Q: An arginine on one strand of the target pairs with acidic side chains from neighboring helices of a 90-residue minibinder. The target is a bacterial NIPSNAP domain-containing protein.

Its sequence is: MITCYLKYVIDPYQLEAFEHYGKLWIPLVEKFGGQHHGYFLPSEGANNIAMAMFTFPSLAAYESYRQQSMSDPECIAAFKLAEDKKFILSYERSFLRPVFGDRDR

The starting binder is: SKRIEAAKEAIRKLRFYARVLERKGDMRMAFFLRNLKNELTREVRSGRVIKTVVRIIILDVDDKLFRSEDPAEIKALRVIRRALQKAADQ

Predicted starting complex, target first:
């Protein structure tokens, strides 16, 4: 299992646009075999940092998702939305090993 | 390792073209290249450059290359892609 962690620096005047963007991506990641853990937007404190996390069975599965996303009309539209609106100023991508609780074993 | 040395070369190309494009006022492409440079630098500093991670970065470059109509961007992306491919092939 590998978790993709994205930390975004966003335009604080476009939080609604970024929220819409996140809602598009949750089902799109799941469509290609990922488990999305949600988008996390500013609430209190800093007003320009957001995060997202989703898990794939492997880096190869994530790579396959990325390959498929390049030809998927919904993914293309979502990428174009972010590119046109410019609400993402920068990002960091990290691949993490997830550790989940044992409550649901 | 040979992959680490090839990745360092890709980092140099990413840094160089980010500066070139920034000086030309192409701030969006410069920021994109700088984000990839930072990601690959973290991989190199960890002592492990994983082939699959390099291939994922190549996909990011290919996405931009498919949509760019600017000759300066295309030149930069092609040079960078070639350096990344050498690292992936190690």

What surrounds that arginine?

A: That is target R93. Target Y91 and F95 share its strand, and the site extends over helical residues including E63, R66, F79 and E83. The binder meets this surface with helices 2 and 3. Every structure and binding outcome discussed here is computed rather than measured.

Q: The first mutant is R28Y, in helix 2. Binder R28 forms a salt bridge with target E83 and lies against target K86. How does tyrosine compare?

A: It is predicted to stabilize the complex and becomes the running best, on which the next mutant is built. Y28 rests against both target residues without the salt bridge. Removing a positive charge beside K86 probably helps.

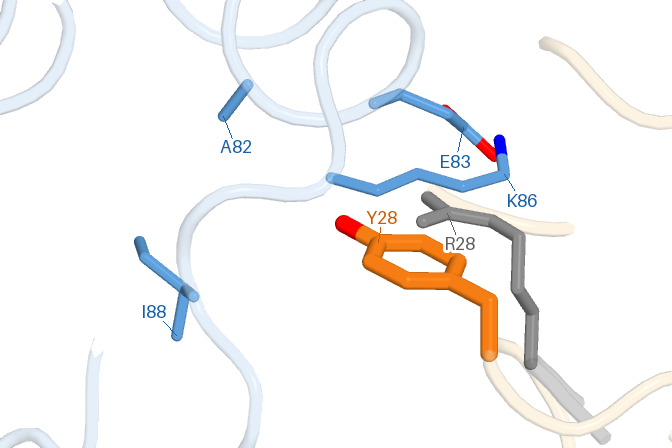
R28Y with target A82, E83, K86 and I88; the old side chain is gray, the new one orange and the target residues blue. The close-ups each come from a single predicted structure, whose polar contacts are dashed; the description keeps to bonds found in a majority of the models.

Q: What about Y28N/F32I/E39D/R55K? Binder Y28 contacts target E83 and K86, F32 grazes target Y91, and E39 and R55 pair with target R93 and E63, respectively.

A: Predicted binding is far weaker, so the running best stands. D39 and K55 keep the salt bridges, but D39 no longer lies against R93, N28 loses E83, and I32 has no lasting contact. Binder T52 and L59 also lose some packing. The shorter side chains may loosen the fit, though no single substitution can be blamed.

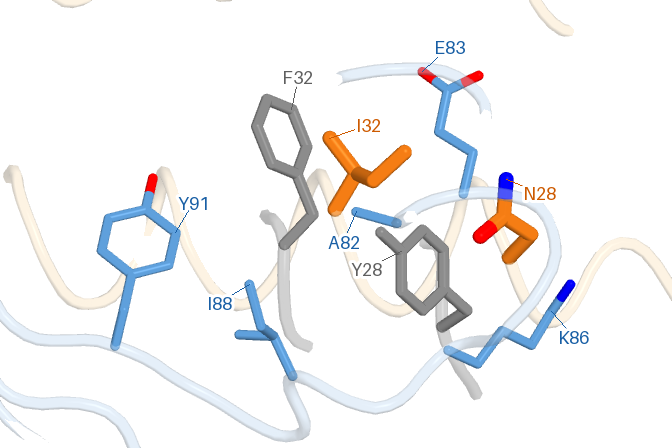
Y28N and F32I with target A82, E83, K86, I88 and Y91.

Q: In helix 3, binder R67 lies against target F79 and pairs with target E83. What does R67Y do?

A: Predicted binding hardly changes, and it is not kept. Y67 contacts target F79, K80 and E83 and hydrogen-bonds to the backbone of target I76, perhaps just offsetting the lost salt bridge.

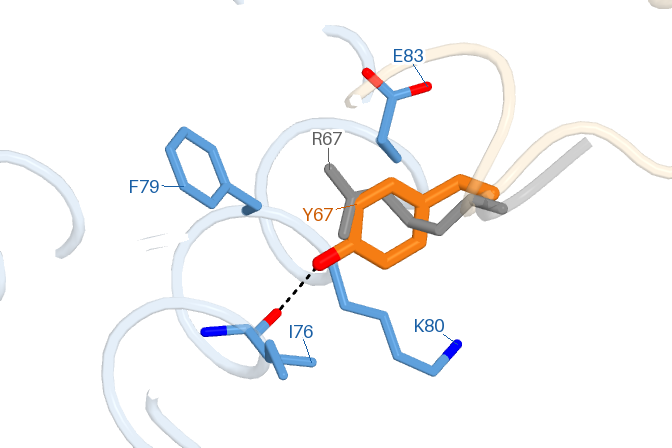
R67Y with target I76, F79, K80 and E83.

Q: Binder D60, also in helix 3, forms salt bridges with target R66 and R93. How does D60K fare?

A: It is predicted to destabilize the complex greatly and is dropped. The mutant cannot be placed reliably on the target, so its contacts are unknown. A positive charge between the arginines would probably be repelled.

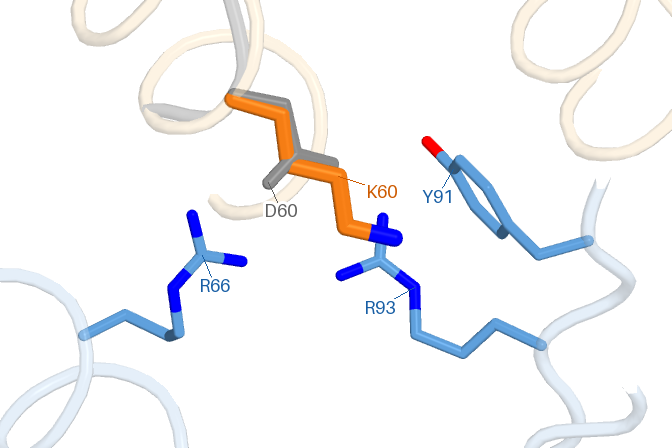
D60K laid onto the earlier design's pose, with target R66, Y91 and R93.

Q: And R55W, replacing the helix 3 arginine that pairs with target E63?

A: Weaker binding is predicted, so R55 stays. Tryptophan only brushes E63, and its bulk apparently cannot replace a polar interaction with that carboxylate.

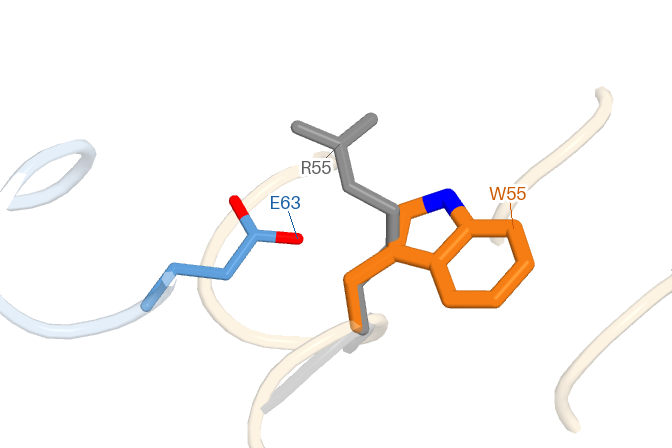
R55W with target E63.

Q: Next is Y28F/I50V/D60G/D62R. Binder Y28 contacts target E83 and K86, and D60 bridges the target arginines. Loop residue I50 skims target L59, and D62 in helix 3 skims target M70. What happens?

A: Predicted binding is much weaker, and the set is discarded. G60 loses the salt bridges, F28 loses E83, and binder N35 loses a hydrogen bond to the backbone of target Y91. V50 and R62 make only glancing contacts. Losing D60 is a plausible cause, but this mutant does not isolate it.

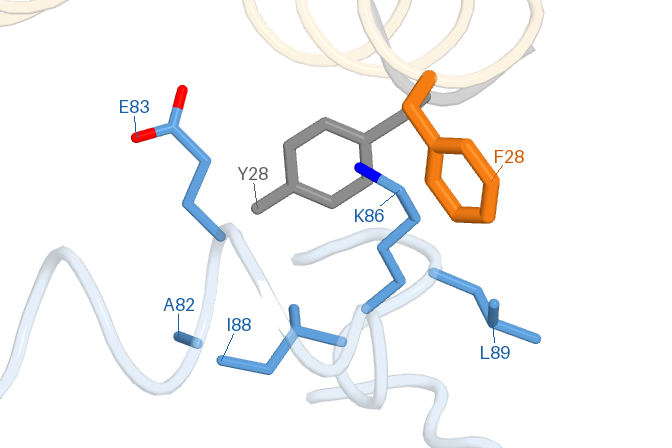
Y28F with target A82, E83, K86, I88 and L89.

Q: Back at binder R67, beside target F79 and E83, what comes of R67F?

A: Predicted binding is stronger, and F67 joins Y28 in the running best. The ring lies against target F79, K80 and E83, while E83 gains a hydrogen bond from binder Y28 and packing from binder K64. Nonpolar contact may help, but tyrosine makes similar contacts without a gain, a difference left unexplained.

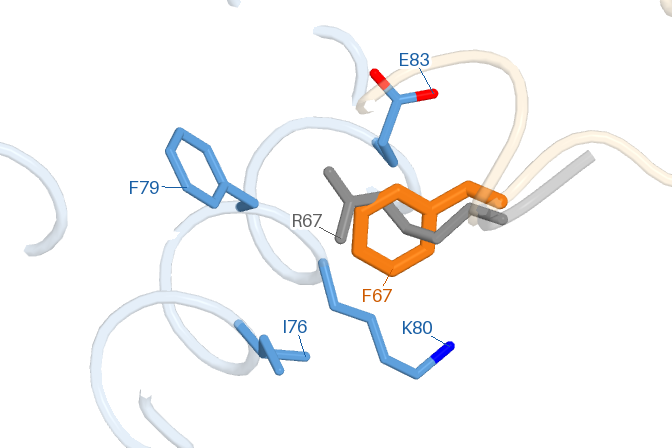
R67F with target I76, F79, K80 and E83.

Q: F67W enlarges that ring against target F79, K80 and E83. Does size matter?

A: Predicted binding is about the same, so F67 remains. W67 also reaches target I76, but binder K64 stops resting against E83, possibly an even trade.

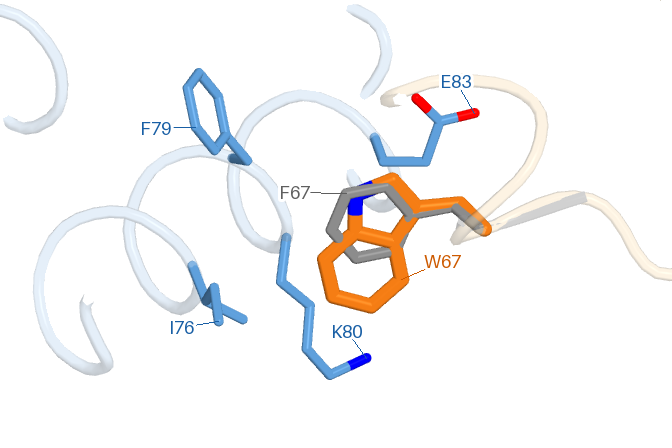
F67W with target I76, F79, K80 and E83.

Q: Binder L36, in helix 2, only just reaches target Y91. What about L36F?

A: It leaves predicted stability much as it is and is not carried forward. F36 still only grazes Y91. Binder F32 settles against Y91 while binder Y28 loses target E83, and these shifts may cancel.

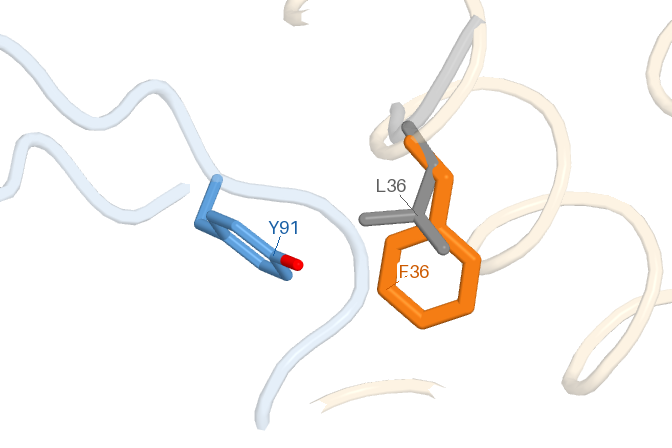
L36F with target Y91.

Q: D60Q puts a neutral amide where aspartate pairs with target R66 and R93. What is the result?

A: This is predicted to destabilize the complex, so D60 stays. Q60 hydrogen-bonds to target Y91 and R93 but forms no salt bridge. Together with the lysine and glycine mutants, that suggests this spot needs negative charge, beyond mere polarity.

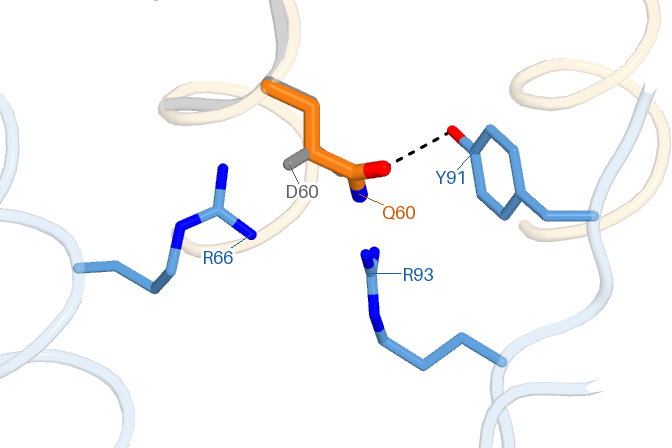
D60Q with target R66, Y91 and R93.

Q: Binder N35, in helix 2, sits against target S90 and Y91. How does N35S compare?

A: Stronger binding is predicted, and S35 enters the running best. It rests against Y91 and hydrogen-bonds to its backbone. Binder F32 and D60 also gain contact with Y91, and binder I56 with target F95. The smaller side chain may let the helices seat better on the strand.

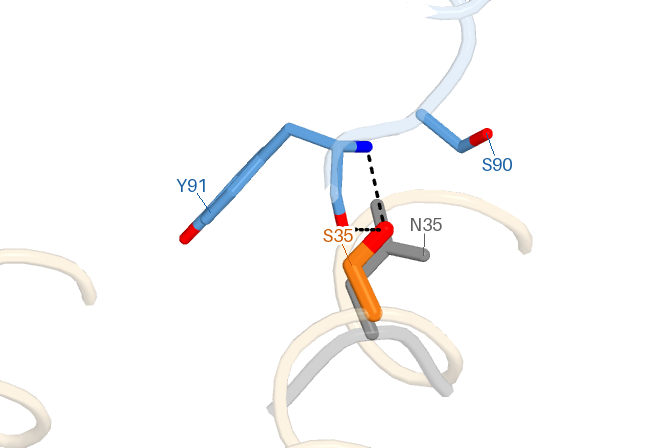
N35S with target S90 and Y91.

Q: Binder I56, in helix 3, nestles among target L59, Y62, E63 and F95. What follows from I56V?

A: There is little change in predicted binding, and I56 is retained. Valine keeps only Y62 and E63, suggesting that the extra reach of isoleucine contributes little.

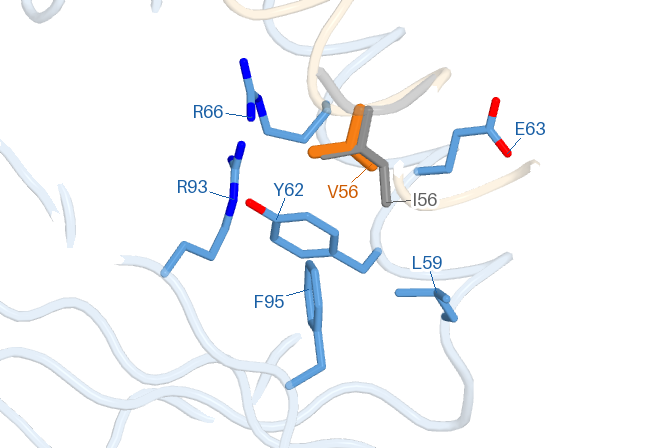
I56V with target L59, Y62, E63, R66, R93 and F95.

Q: Now F31G/I57L/D63N/V79I. In helix 2, F31 grazes target L89. In helix 3, I57 grazes target R93, and D63 lightly touches target R66, M70 and F79. V79, in helix 4, has no consistent contact. How does the set do?

A: It is predicted to stabilize the complex, and all four substitutions pass into the running best. N63 now lies against target F79, while G31 and L57 remain marginal and binder I79 still has no lasting contact. Binder I56 loses target F95, and D60 its hydrogen bond to target Y91. The N63 contact may contribute, but the credit cannot be divided.

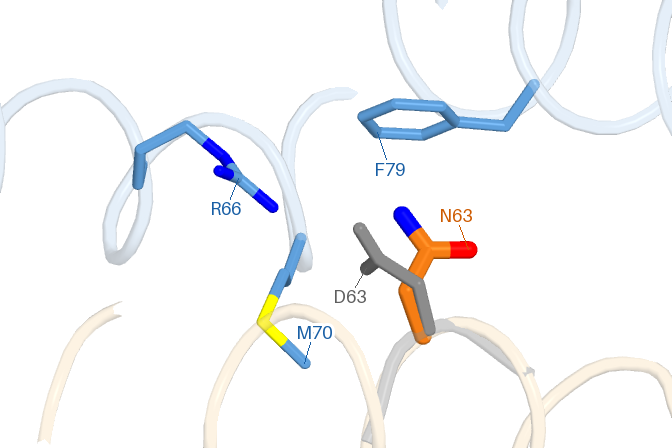
D63N with target R66, M70 and F79.

Q: Binder F67 now contacts target I76, F79, K80 and E83. What if F67R restores the arginine?

A: Predicted binding is essentially unchanged, and F67 stays. R67 contacts only F79 and E83, while binder N63 replaces binder L59 against target M70. The earlier advantage of phenylalanine may depend on its neighbors.

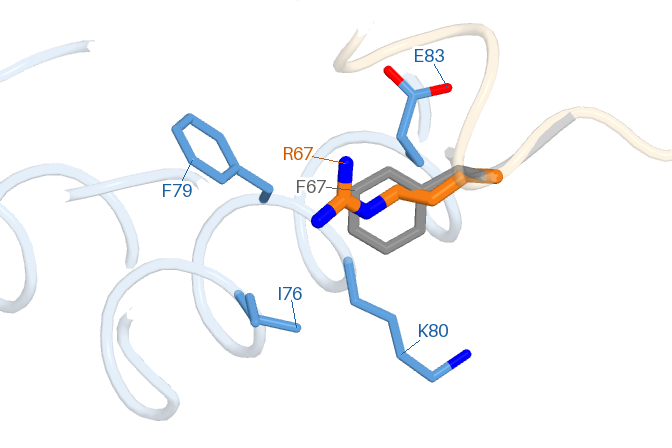
F67R with target I76, F79, K80 and E83.

Q: K8E reverses a charge in helix 1, where binder K8 has no persistent target contact. Any effect?

A: Predicted stability holds level, and the substitution is left out. E8 finds no partner either, so the charge is probably too distant to matter.

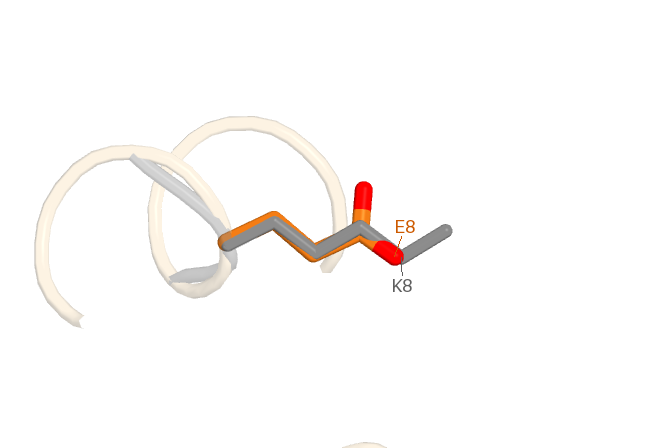
K8E, with no target residue near enough to draw.

Q: What of I11V/F16R/G31N/V53L? Binder I11 and F16, in helix 1, are off the interface, G31 skims target L89 and S90, and V53 in helix 3 leans on target F95.

A: The mutant is predicted to bind about as well as the running best, which stands. V11 and R16 stay off the interface, N31 brushes L89, and L53 keeps F95. The largely preserved contacts probably account for this.

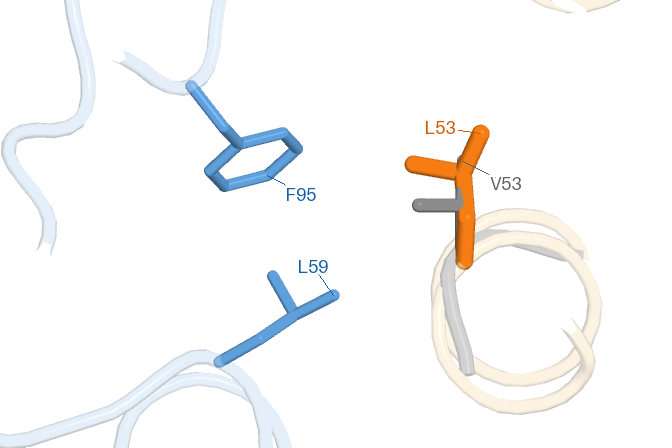
V53L with target L59 and F95.

Q: Binder T52, in helix 3, touches target L59 and E63. How does T52R fare?

A: No clear change in binding is predicted, so T52 remains. R52 adds contact with target A60 and a salt bridge with E63, but binder V53 loses target F95, which may offset the gain.

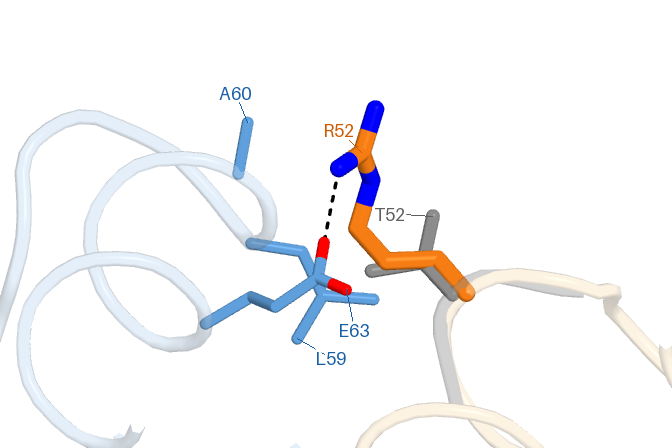
T52R with target L59, A60 and E63.

Q: And R55H, at the binder arginine paired with target E63?

A: Predicted binding is similar, and R55 is kept. H55 hydrogen-bonds to E63. Given the result with tryptophan, a suitably placed polar partner seems to be enough here, even without a salt bridge.

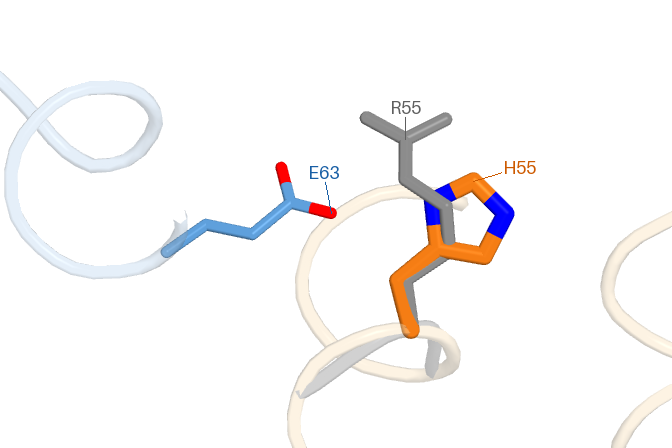
R55H with target E63.

Q: Which design ranks best overall?

A: The one carrying R28Y/F31G/N35S/I57L/D63N/R67F/V79I. Its predicted binding is far stronger than that of the starting binder, and its interface is modelled with confidence.

Its sequence is: SKRIEAAKEAIRKLRFYARVLERKGDMYMAGFLRSLKNELTREVRSGRVIKTVVRILILDVDNKLFFSEDPAEIKALRIIRRALQKAADQ

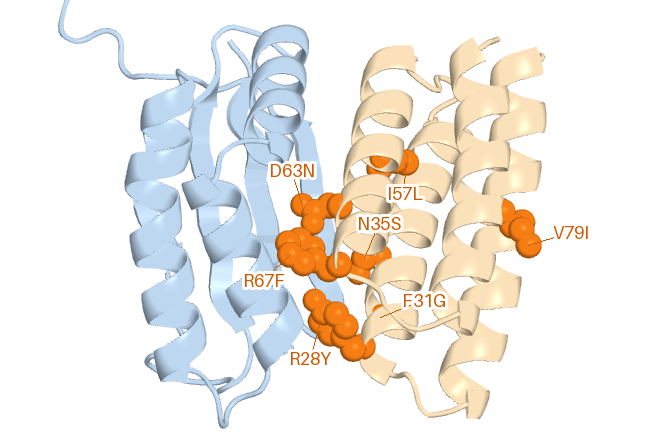
The whole final complex, with the target pale blue, the binder pale orange and side chains that differ from the start as orange spheres.

Q: So what does this target want from a binder?

A: Most clearly, the predictions favor a negative charge between target R66 and R93, supplied by binder D60. Along the target strand, they favor the small, polar S35 against the backbone of target Y91. Nearby, binder F32 rests on Y91, E39 pairs with R93, and R42 hydrogen-bonds to the R93 backbone, though none of these three is varied alone.

Beside target E83 and K86, tyrosine is favored over arginine at binder position 28. Phenylalanine at binder position 67 suits the patch around target F79, although its advantage depends on context and larger rings add nothing. Target E63 prefers a polar partner such as arginine or histidine at binder position 55. Binder positions 53 and 56 supply aliphatic contact around target Y62 and F95 and tolerate modest changes in size.

The predictions argue against reversing or removing the charge at binder position 60, placing tryptophan at 55, or trimming the side chains at 28, 32, 39 and 55 together.